Researcher: The target is a bacterial helix-turn-helix protein: MENNDFYYTIWRKRRNVKLKEISQAIQISIPSLSRFERKKEINKDAYSYIKEKYDEFIKRYEMSEELCKKN
The starting antibody Fv is: VH: EVKLEESGGGLVQPGGSMKLSCAASGFTFSDYTMDWVRQSPEKGLEWVAEISEAFDGYAIHYAESVKGRFTVSRDDSKSSVYLQMNSLRAEDTGIYYCSGDYLDYWGQGTLVTVSA VL: QVVLTQSPGIMSASPGEKVTITCSASSSINEIYWFQQKPGTSPKLWIYSTRFLDSGVPARFRGSGSGTSYSLTISRMEAEDAATYYCQQHNDNPVTFGGGTKLEIK

Modelled complex:
């Protein structure tokens, strides 16, 4: 993956997760998430803010996946 | 470079029909949600319709003012989105913009005039 | 549906003046978008997610707000800032726009 606009899209599509689900979980609008995932040129403050929230969602989601495997 | 180009506008009588087209380039079209937005002096900017990307199942939404009369569609193989407008009314007059990725990208617009 | 009410509808400002344009939502939303439009052109995304300037937008612009009350501020009016500004929300369907604020230079 060359940059974050492919990584996040790939991560969520592999898990069949829609932007709406992420939007509701972290309170960032679908258009803002779409811009974050798909644009190389993004406002640096927006990038930092959205990346922090999205990475936190990913961590929680992956932890849930691991707990389900152990059961 | 992202480009959106609308076409198909013109003069039409009330009750008539018209189909607008928007050709897109500069991005992987099938990955993007596409919208139609119109503008008139009386109402300003008014969202008209949305059709989602393939991943979201091509979900479609319409403004109440056009529901039942307008049909949005897309052809990902042609990188194009369409707006079929039926039962046109004077209040549908305006500049119609094609917009991509949740109103991030805009075309130049095509004028639709509905006049007796 | 979320109704966005912009105020004022039209205003004039001299070069160097501070300008504030407001956008009120009929119910609470998470964020707002601002578009700039000059005559003969399509709208341009100007400020997204309430506060982030789009690429190429001058630093004199600022967006702020939450809930039902949002604003666009220009710290020092420039002639090139004369345009119509629209707020827009996409938090709830249907997508809605404000009625616009026409900003003129004195």
């Amino acid at each position: 993956m060359e940059n974050n606009d492919f990584y996040y899209t790939i991560w969520r599509k592999r898990r069949n997760v829609k932007l709406k689900e992420i939007s509701q979980a972290i309170q960032i609008s679908i258009p803002s998430l779409s811009r974050f995932e798909r644009k190389k040129e993004i406002n640096k403050d927006a990038y930092s803010y959205i990346k922090e929230k999205y990475d936190e969602f990913i961590k929680r989601y992956e932890m849930s996946e691991e707990l389900c495997k152990k059961n | 470079e992202v480009k959106l180009e609308e076409s198909g506008g013109g003069l039409v009588q009330p009750g008539g029909s018209m189909k607008l087209s928007c050709a897109a380039s500069g991005f992987t079209f099938s990955d993007y949600t596409m919208d139609w937005v119109r503008q008139s002096p009386e109402k300003g900017l008014e969202w008209v319709a949305e059709i989602s990307e393939a991943f979201d199942g091509y979900a479609i939404h319409y403004a109440e003012s056009v529901k039942g009369r307008f049909t949005v569609s897309r052809d990902d193989s042609k990188s194009s989105v369409y707006l079929q407008m039926n039962s046109l009314r004077a209040e549908d007059t305006g500049i119609y913009y094609c917009s991509g990725d949740y109103l991030d990208y805009w075309g130049q617009g095509t004028l639709v005039t509905v006049s007796a | 549906q979320v109704v966005l009410t912009q105020s004022p509808g039209i205003m004039s400002a001299s070069p160097g003046e501070k300008v504030t344009i407001t956008c009120s939502a009929s119910s609470s939303i998470n964020e707002i978008y601002w578009f700039q439009q000059k005559p003969g052109t399509s709208p341009k995304l100007w400020i997204y997610s309430t506060r982030f300037l789009d690429s190429g937008v001058p630093a004199r612009f600022r967006g702020s707000g939450s809930g039902t009350s949002y604003s666009l501020t220009i710290s020092r009016m420039e002639a090139e800032d004369a345009a119509t500004y629209y707020c827009q929300q996409h938090n709830d369907n249907p997508v809605t726009f404000g009625g616009g604020t026409k900003l003129e230079i004195k």
Where do they meet?

Modeller: The site includes S29 to R35, basic K13, K18 and R38, and N43 to Y49. Target residues have no prefix; H: and L: mark the antibody's heavy and light chains, each numbered sequentially. All structures and outcomes here are computed predictions, not assay measurements.

Researcher: What do H:Y102->H and L:E31->Y do?

Modeller: H:Y102 rests against I30, P31 and S34, while L:E31 hydrogen-bonds to S29 and S32. The modelled interaction gets weaker. No reliable pose emerges to show why.

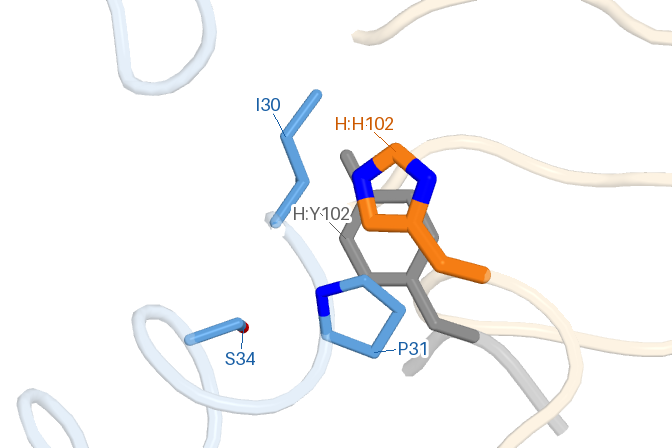
H:Y102->H beside I30, P31 and S34, with the old side chain gray, the new orange and target residues blue. Throughout, dashed lines are the polar contacts of just the one model drawn; some don't hold up in repeat predictions, and the text doesn't count them.

Researcher: And H:D56->F with H:D101->T?

Modeller: H:D56 grazes K18; H:D101 hydrogen-bonds to S34. This mutant is predicted to bind far worse. Its placement is uncertain, though removing two acids may suit this basic surface poorly.

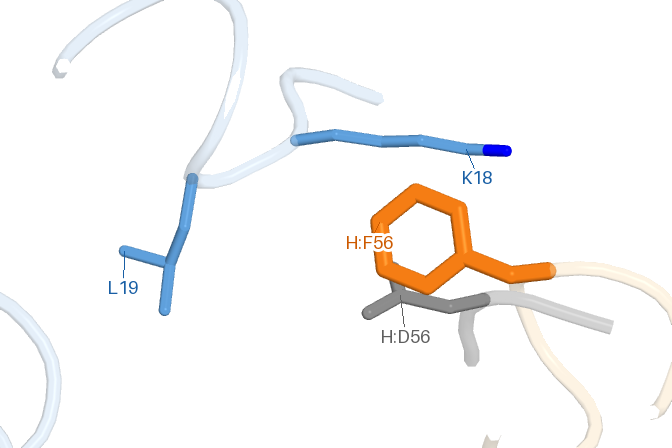
H:D56->F near K18 and L19, overlaid on the earlier pose.

Researcher: What about H:E53->N, L:E31->A and L:H90->D?

Modeller: H:E53 forms salt bridges with K13 and R38, L:E31 bonds to S29 and S32, and L:H90 contacts P31. The modelled interface deteriorates sharply. There is no dependable pose, but asparagine cannot form salt bridges, and alanine's side chain cannot hydrogen-bond.

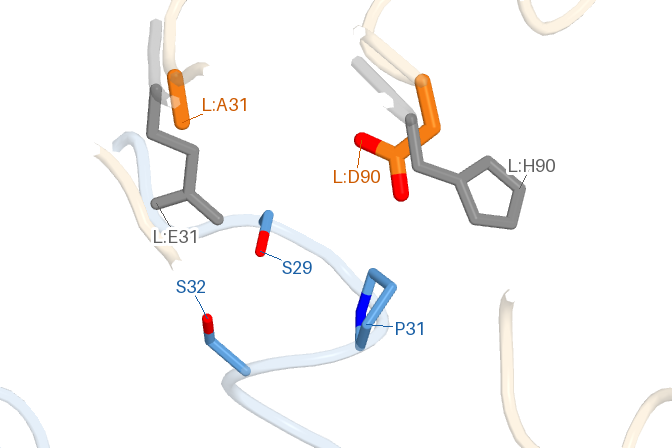
L:E31->A and L:H90->D with S29, P31 and S32.

Researcher: How do L:E31->D, L:D54->E and L:P94->G fare?

Modeller: Only L:E31 has steady contacts, with the two serines. The modelled interaction gets stronger, making this the running best. L:D31 keeps both bonds, and L:E54 gains a salt bridge to R35. Contacts with K20, Q24 and Q27 appear elsewhere, while H:D31 loses its bridge to K13. Glutamate's longer reach may help, but no replacement is tested alone.

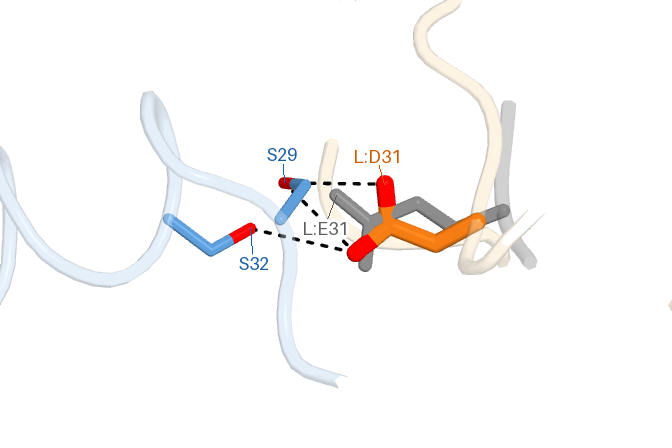
L:E31->D beside S29 and S32.

Researcher: What follows from H:D56->L and L:F52->W?

Modeller: H:D56 brushes K18, and L:F52 lies against N43, D45 and A46. Predicted binding is much worse. Tryptophan could be too bulky, but without a trustworthy pose that is conjecture.

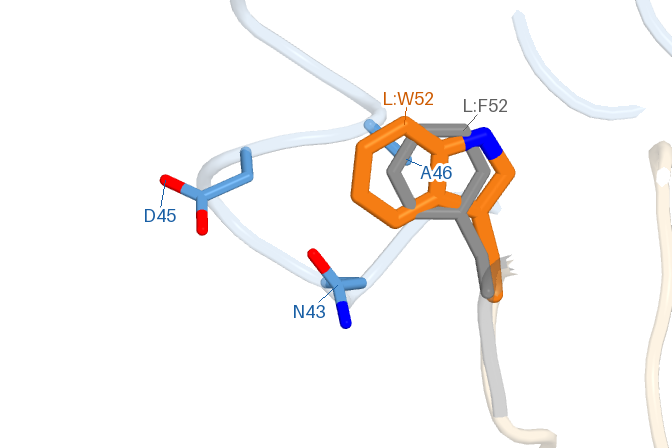
L:F52->W near N43, D45 and A46.

Researcher: And H:D31->L plus L:Y48->F?

Modeller: H:D31 bonds to R38 through its backbone; L:Y48 contacts R35 and A46 and hydrogen-bonds to E41. The modelled interface deteriorates. Leucine only skims K13 and R38, while phenylalanine keeps the packing without the bond. Either polar loss could matter.

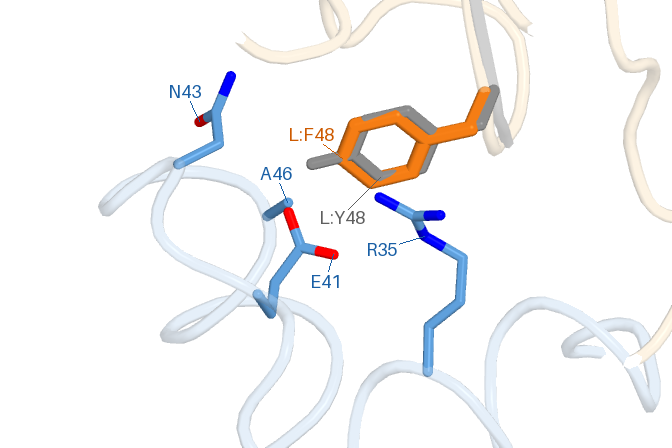
L:Y48->F among R35, E41, N43 and A46.

Researcher: Suppose H:Y102->H comes with L:H90->F?

Modeller: Both original rings touch P31, and H:Y102 also meets I30 and S34. The mutant is predicted to bind worse. The new rings retain P31, but H:H102 misses S34 and L:D31 loses both serine bonds, suggesting a disturbed fit.

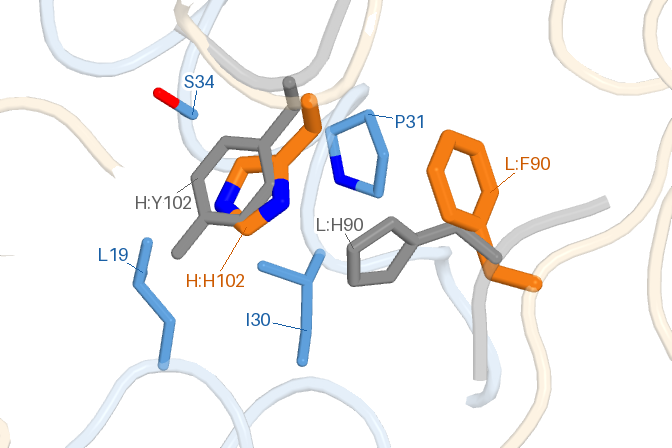
H:Y102->H and L:H90->F around I30, P31 and S34.

Researcher: What of L:D31->N with L:F52->Y?

Modeller: L:D31 bonds to S29 and S32; L:F52 covers N43, D45 and A46. The modelled interaction gets much weaker. Tyrosine preserves that packing, but asparagine hardly reaches S29, and H:D101 loses a bridge to K40. The missing carboxylate is a plausible cause, though the added hydroxyl may contribute.

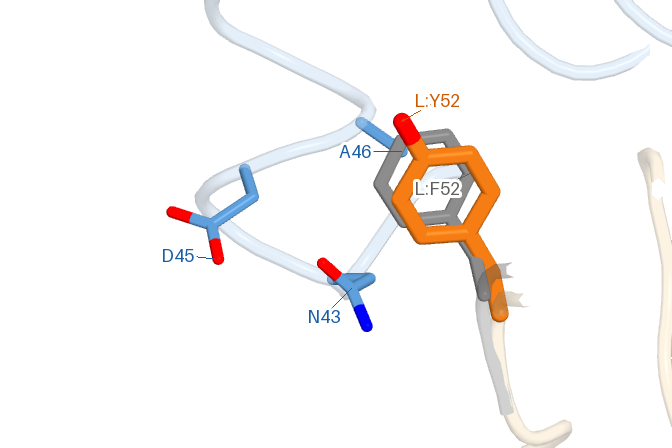
L:F52->Y against N43, D45 and A46.

Researcher: And L:N91->D with L:V95->T?

Modeller: Neither residue touches the target steadily. The modelled interface improves, and both replacements join the running best. Neither new side chain makes steady contact. Elsewhere, contacts with K13, N43 and Y49 are gained and others with R38 and K40 lost, leaving no clear explanation.

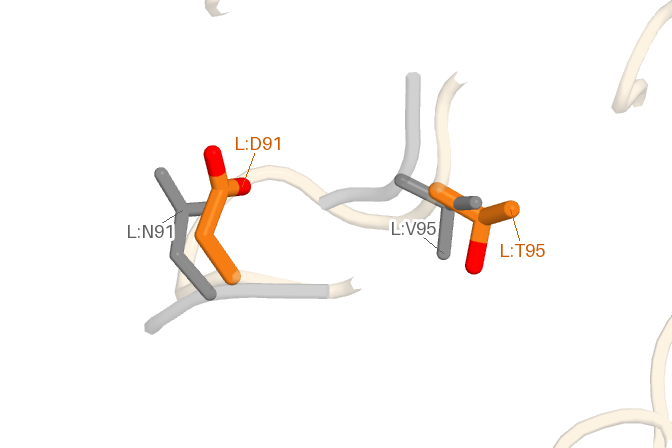
L:N91->D and L:V95->T, with no target residue close enough to draw.

Researcher: How about H:Y102->V and L:L53->Q?

Modeller: H:Y102 spans I30, P31 and S34, whereas L:L53 just grazes N43. The modelled interaction weakens. Glutamine still grazes N43, but valine reaches only P31, so it is probably too small.

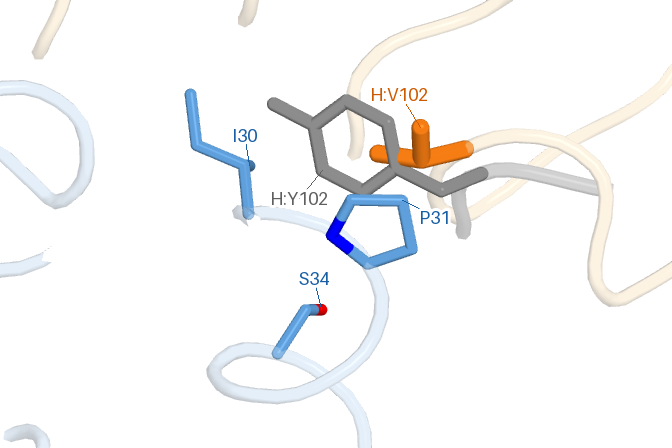
H:Y102->V beside I30, P31 and S34.

Researcher: What happens with L:D31->S and L:E54->D?

Modeller: L:D31 holds both serines, and L:E54 pairs with R35. Binding is predicted to be worse. L:D54 keeps the salt bridge, while L:S31 merely brushes S29, which points toward the lost serine bonds.

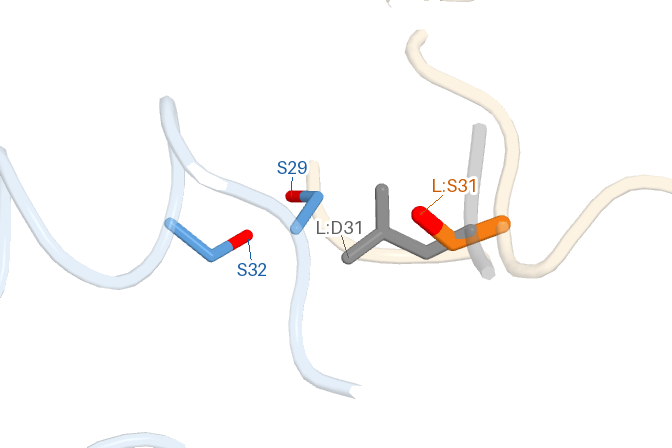
L:D31->S near S29 and S32.

Researcher: And L:N30->T with L:H90->L?

Modeller: L:N30 contacts Q27 and S29; L:H90 contacts I30 and P31. Here the modelled interface deteriorates. Threonine touches I28 instead and leucine keeps only P31, so thinner coverage may be responsible.

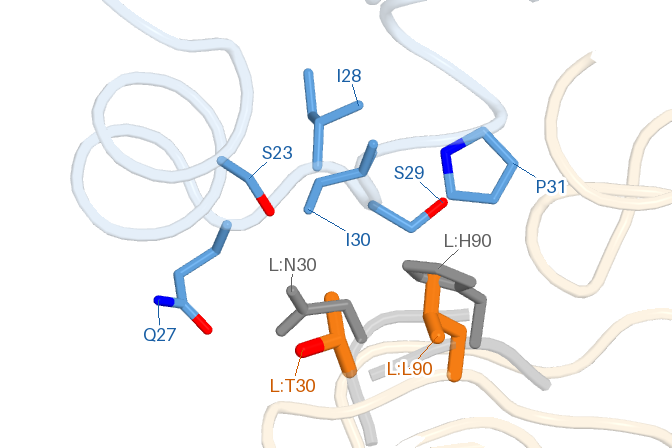
L:N30->T and L:H90->L along Q27 to P31.

Researcher: What do L:Y33->F and L:S49->T give?

Modeller: L:Y33 lies against P31 and R35 and hydrogen-bonds to S32 and the P31 backbone; L:S49 also bonds to S32. This mutant is predicted to bind better and becomes the running best. Phenylalanine gives up the bonds but packs against P31, S32 and R35. Threonine keeps its bond and adds packing on S32, and L:D31 gains a bond to the S29 backbone. Together they probably fit more snugly around S32.

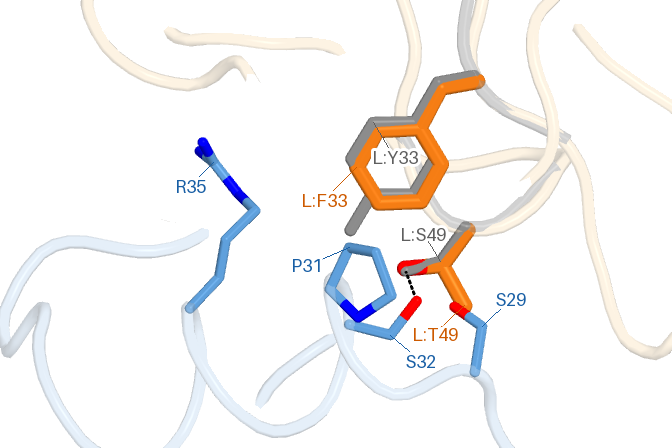
L:Y33->F and L:S49->T around S29, P31, S32 and R35.

Researcher: What about H:Y32->I, L:T49->S and L:D92->I?

Modeller: H:Y32 skims R38, L:D92 skims K20 and Q24, and L:T49 both packs and bonds at S32. The modelled interaction gets weaker. H:I32 has no steady contact, L:I92 meets K20, and serine keeps only the bond. Threonine's missing methyl may be part of the cost.

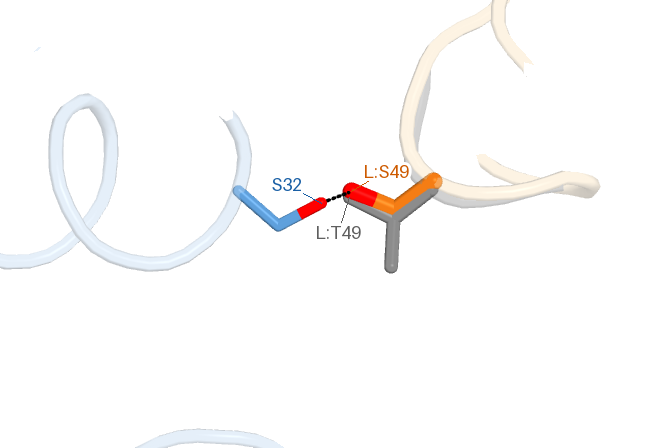
L:T49->S beside S32.

Researcher: And L:T49->V with L:H90->R?

Modeller: L:T49 bonds to S32, and L:H90 sits against I30 and P31. The modelled interface deteriorates greatly. Valine packs on S32 but cannot bond, and arginine keeps only P31. Both the lost hydroxyl and a positive charge near a basic target could hurt.

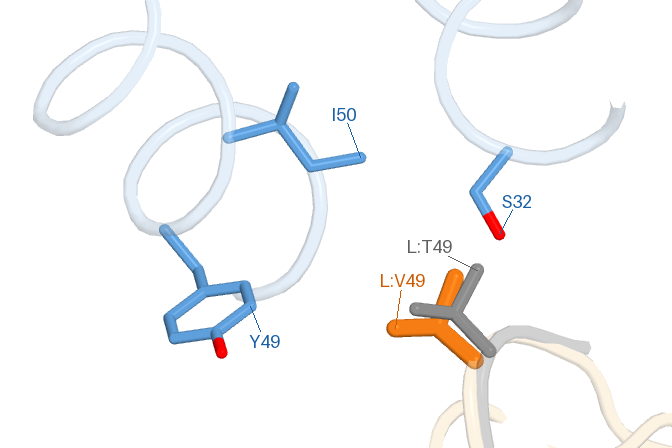
L:T49->V with the target's S32, Y49 and I50.

Researcher: How do L:D31->K and L:Y48->E compare?

Modeller: L:D31 holds the serines; L:Y48 packs against R35 and A46 and bonds to the N43 backbone. The pair is predicted to bind far worse. Lysine bonds to the Q27 backbone instead. Glutamate bridges to R35 and bonds to S32, apparently too little to offset the lost ring and aspartate.

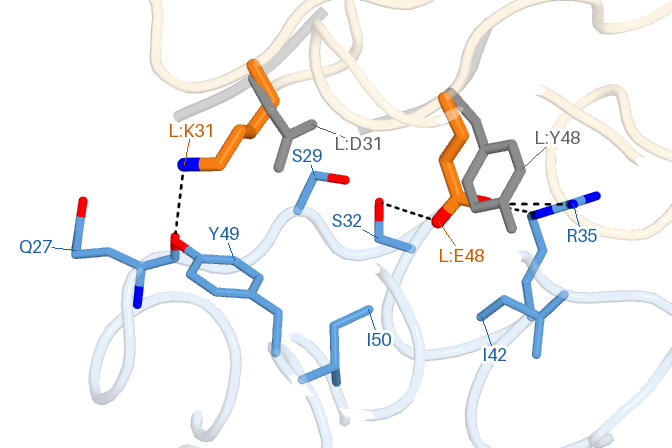
L:Y48->E and L:D31->K near Q27, S29, S32 and R35.

Researcher: What of H:E53->R with L:R51->G?

Modeller: H:E53 bridges K13 and R38, while L:R51 lightly touches Y49. The modelled interaction becomes far weaker. Neither new residue makes steady contact, the pose shifts, and H:F55 leaves N16 and K18. Repulsion between the new arginine and the basic patch is a likely reason.

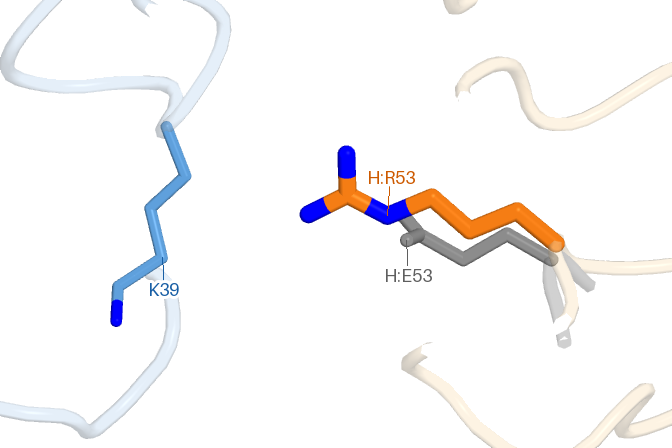
H:E53->R near K39, with the old binder overlaid on the new pose.

Researcher: And L:L53->N with L:H90->L?

Modeller: L:L53 brushes N43, and L:H90 meets I30 and P31. Predicted binding is worse. Those contacts persist, while L:F33 loses R35 and L:Y48 trades its N43 bond for one to E41. The cause remains unclear.

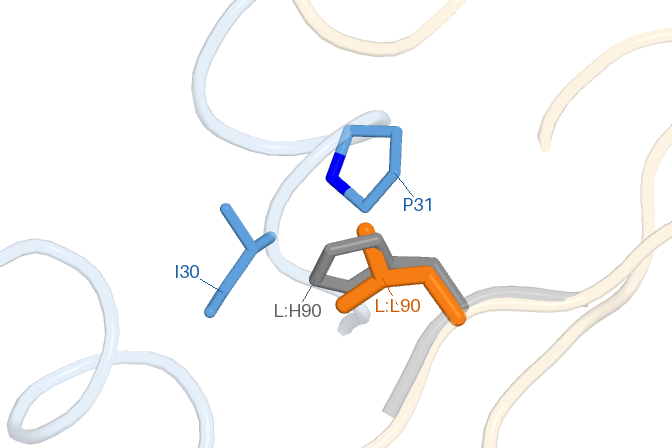
L:H90->L against I30 and P31.

Researcher: Which design is best overall?

Modeller: It has this sequence: VH: EVKLEESGGGLVQPGGSMKLSCAASGFTFSDYTMDWVRQSPEKGLEWVAEISEAFDGYAIHYAESVKGRFTVSRDDSKSSVYLQMNSLRAEDTGIYYCSGDYLDYWGQGTLVTVSA VL: QVVLTQSPGIMSASPGEKVTITCSASSSINDIFWFQQKPGTSPKLWIYTTRFLESGVPARFRGSGSGTSYSLTISRMEAEDAATYYCQQHDDNGTTFGGGTKLEIK
It carries L:E31->D, L:Y33->F, L:S49->T, L:D54->E, L:N91->D, L:P94->G and L:V95->T, with the heavy chain unchanged. Its interface is confidently modelled, and it is predicted to bind far better than the start.

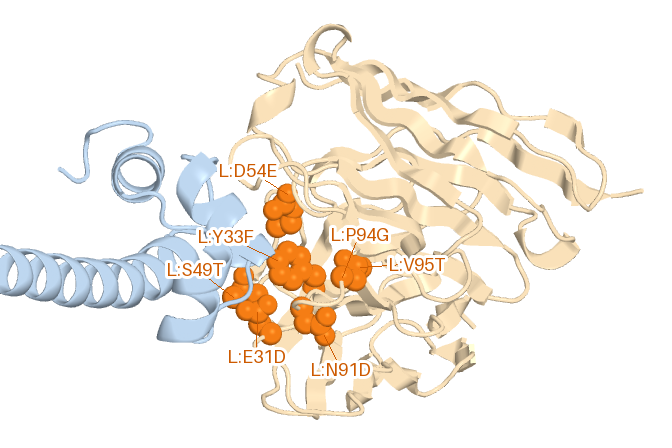
The final complex, with the target pale blue, the binder pale orange and the changed side chains as orange spheres.

Researcher: So what does this target want from a binder?

Modeller: The replacements come in groups, so individual preferences are inferences. The predictions favor acids facing the basic residues: H:E53 at K13 and R38, and H:D104 and L:E54 at R35. Around P31 they favor the rings of H:Y102, L:F33 and L:H90. The serines suit hydrogen-bonding partners: L:D31 for S29 and S32, H:D101 for S34, and L:T49, with both hydroxyl and methyl, for S32. Aromatic H:F55, L:Y48 and L:F52 cover the flanks.

They disfavor neutralizing or reversing H:E53 or L:D31, shrinking H:Y102, and replacing L:H90. Even conservative replacements at L:Y48, L:T49 and L:F52 appear in mutants predicted to bind worse.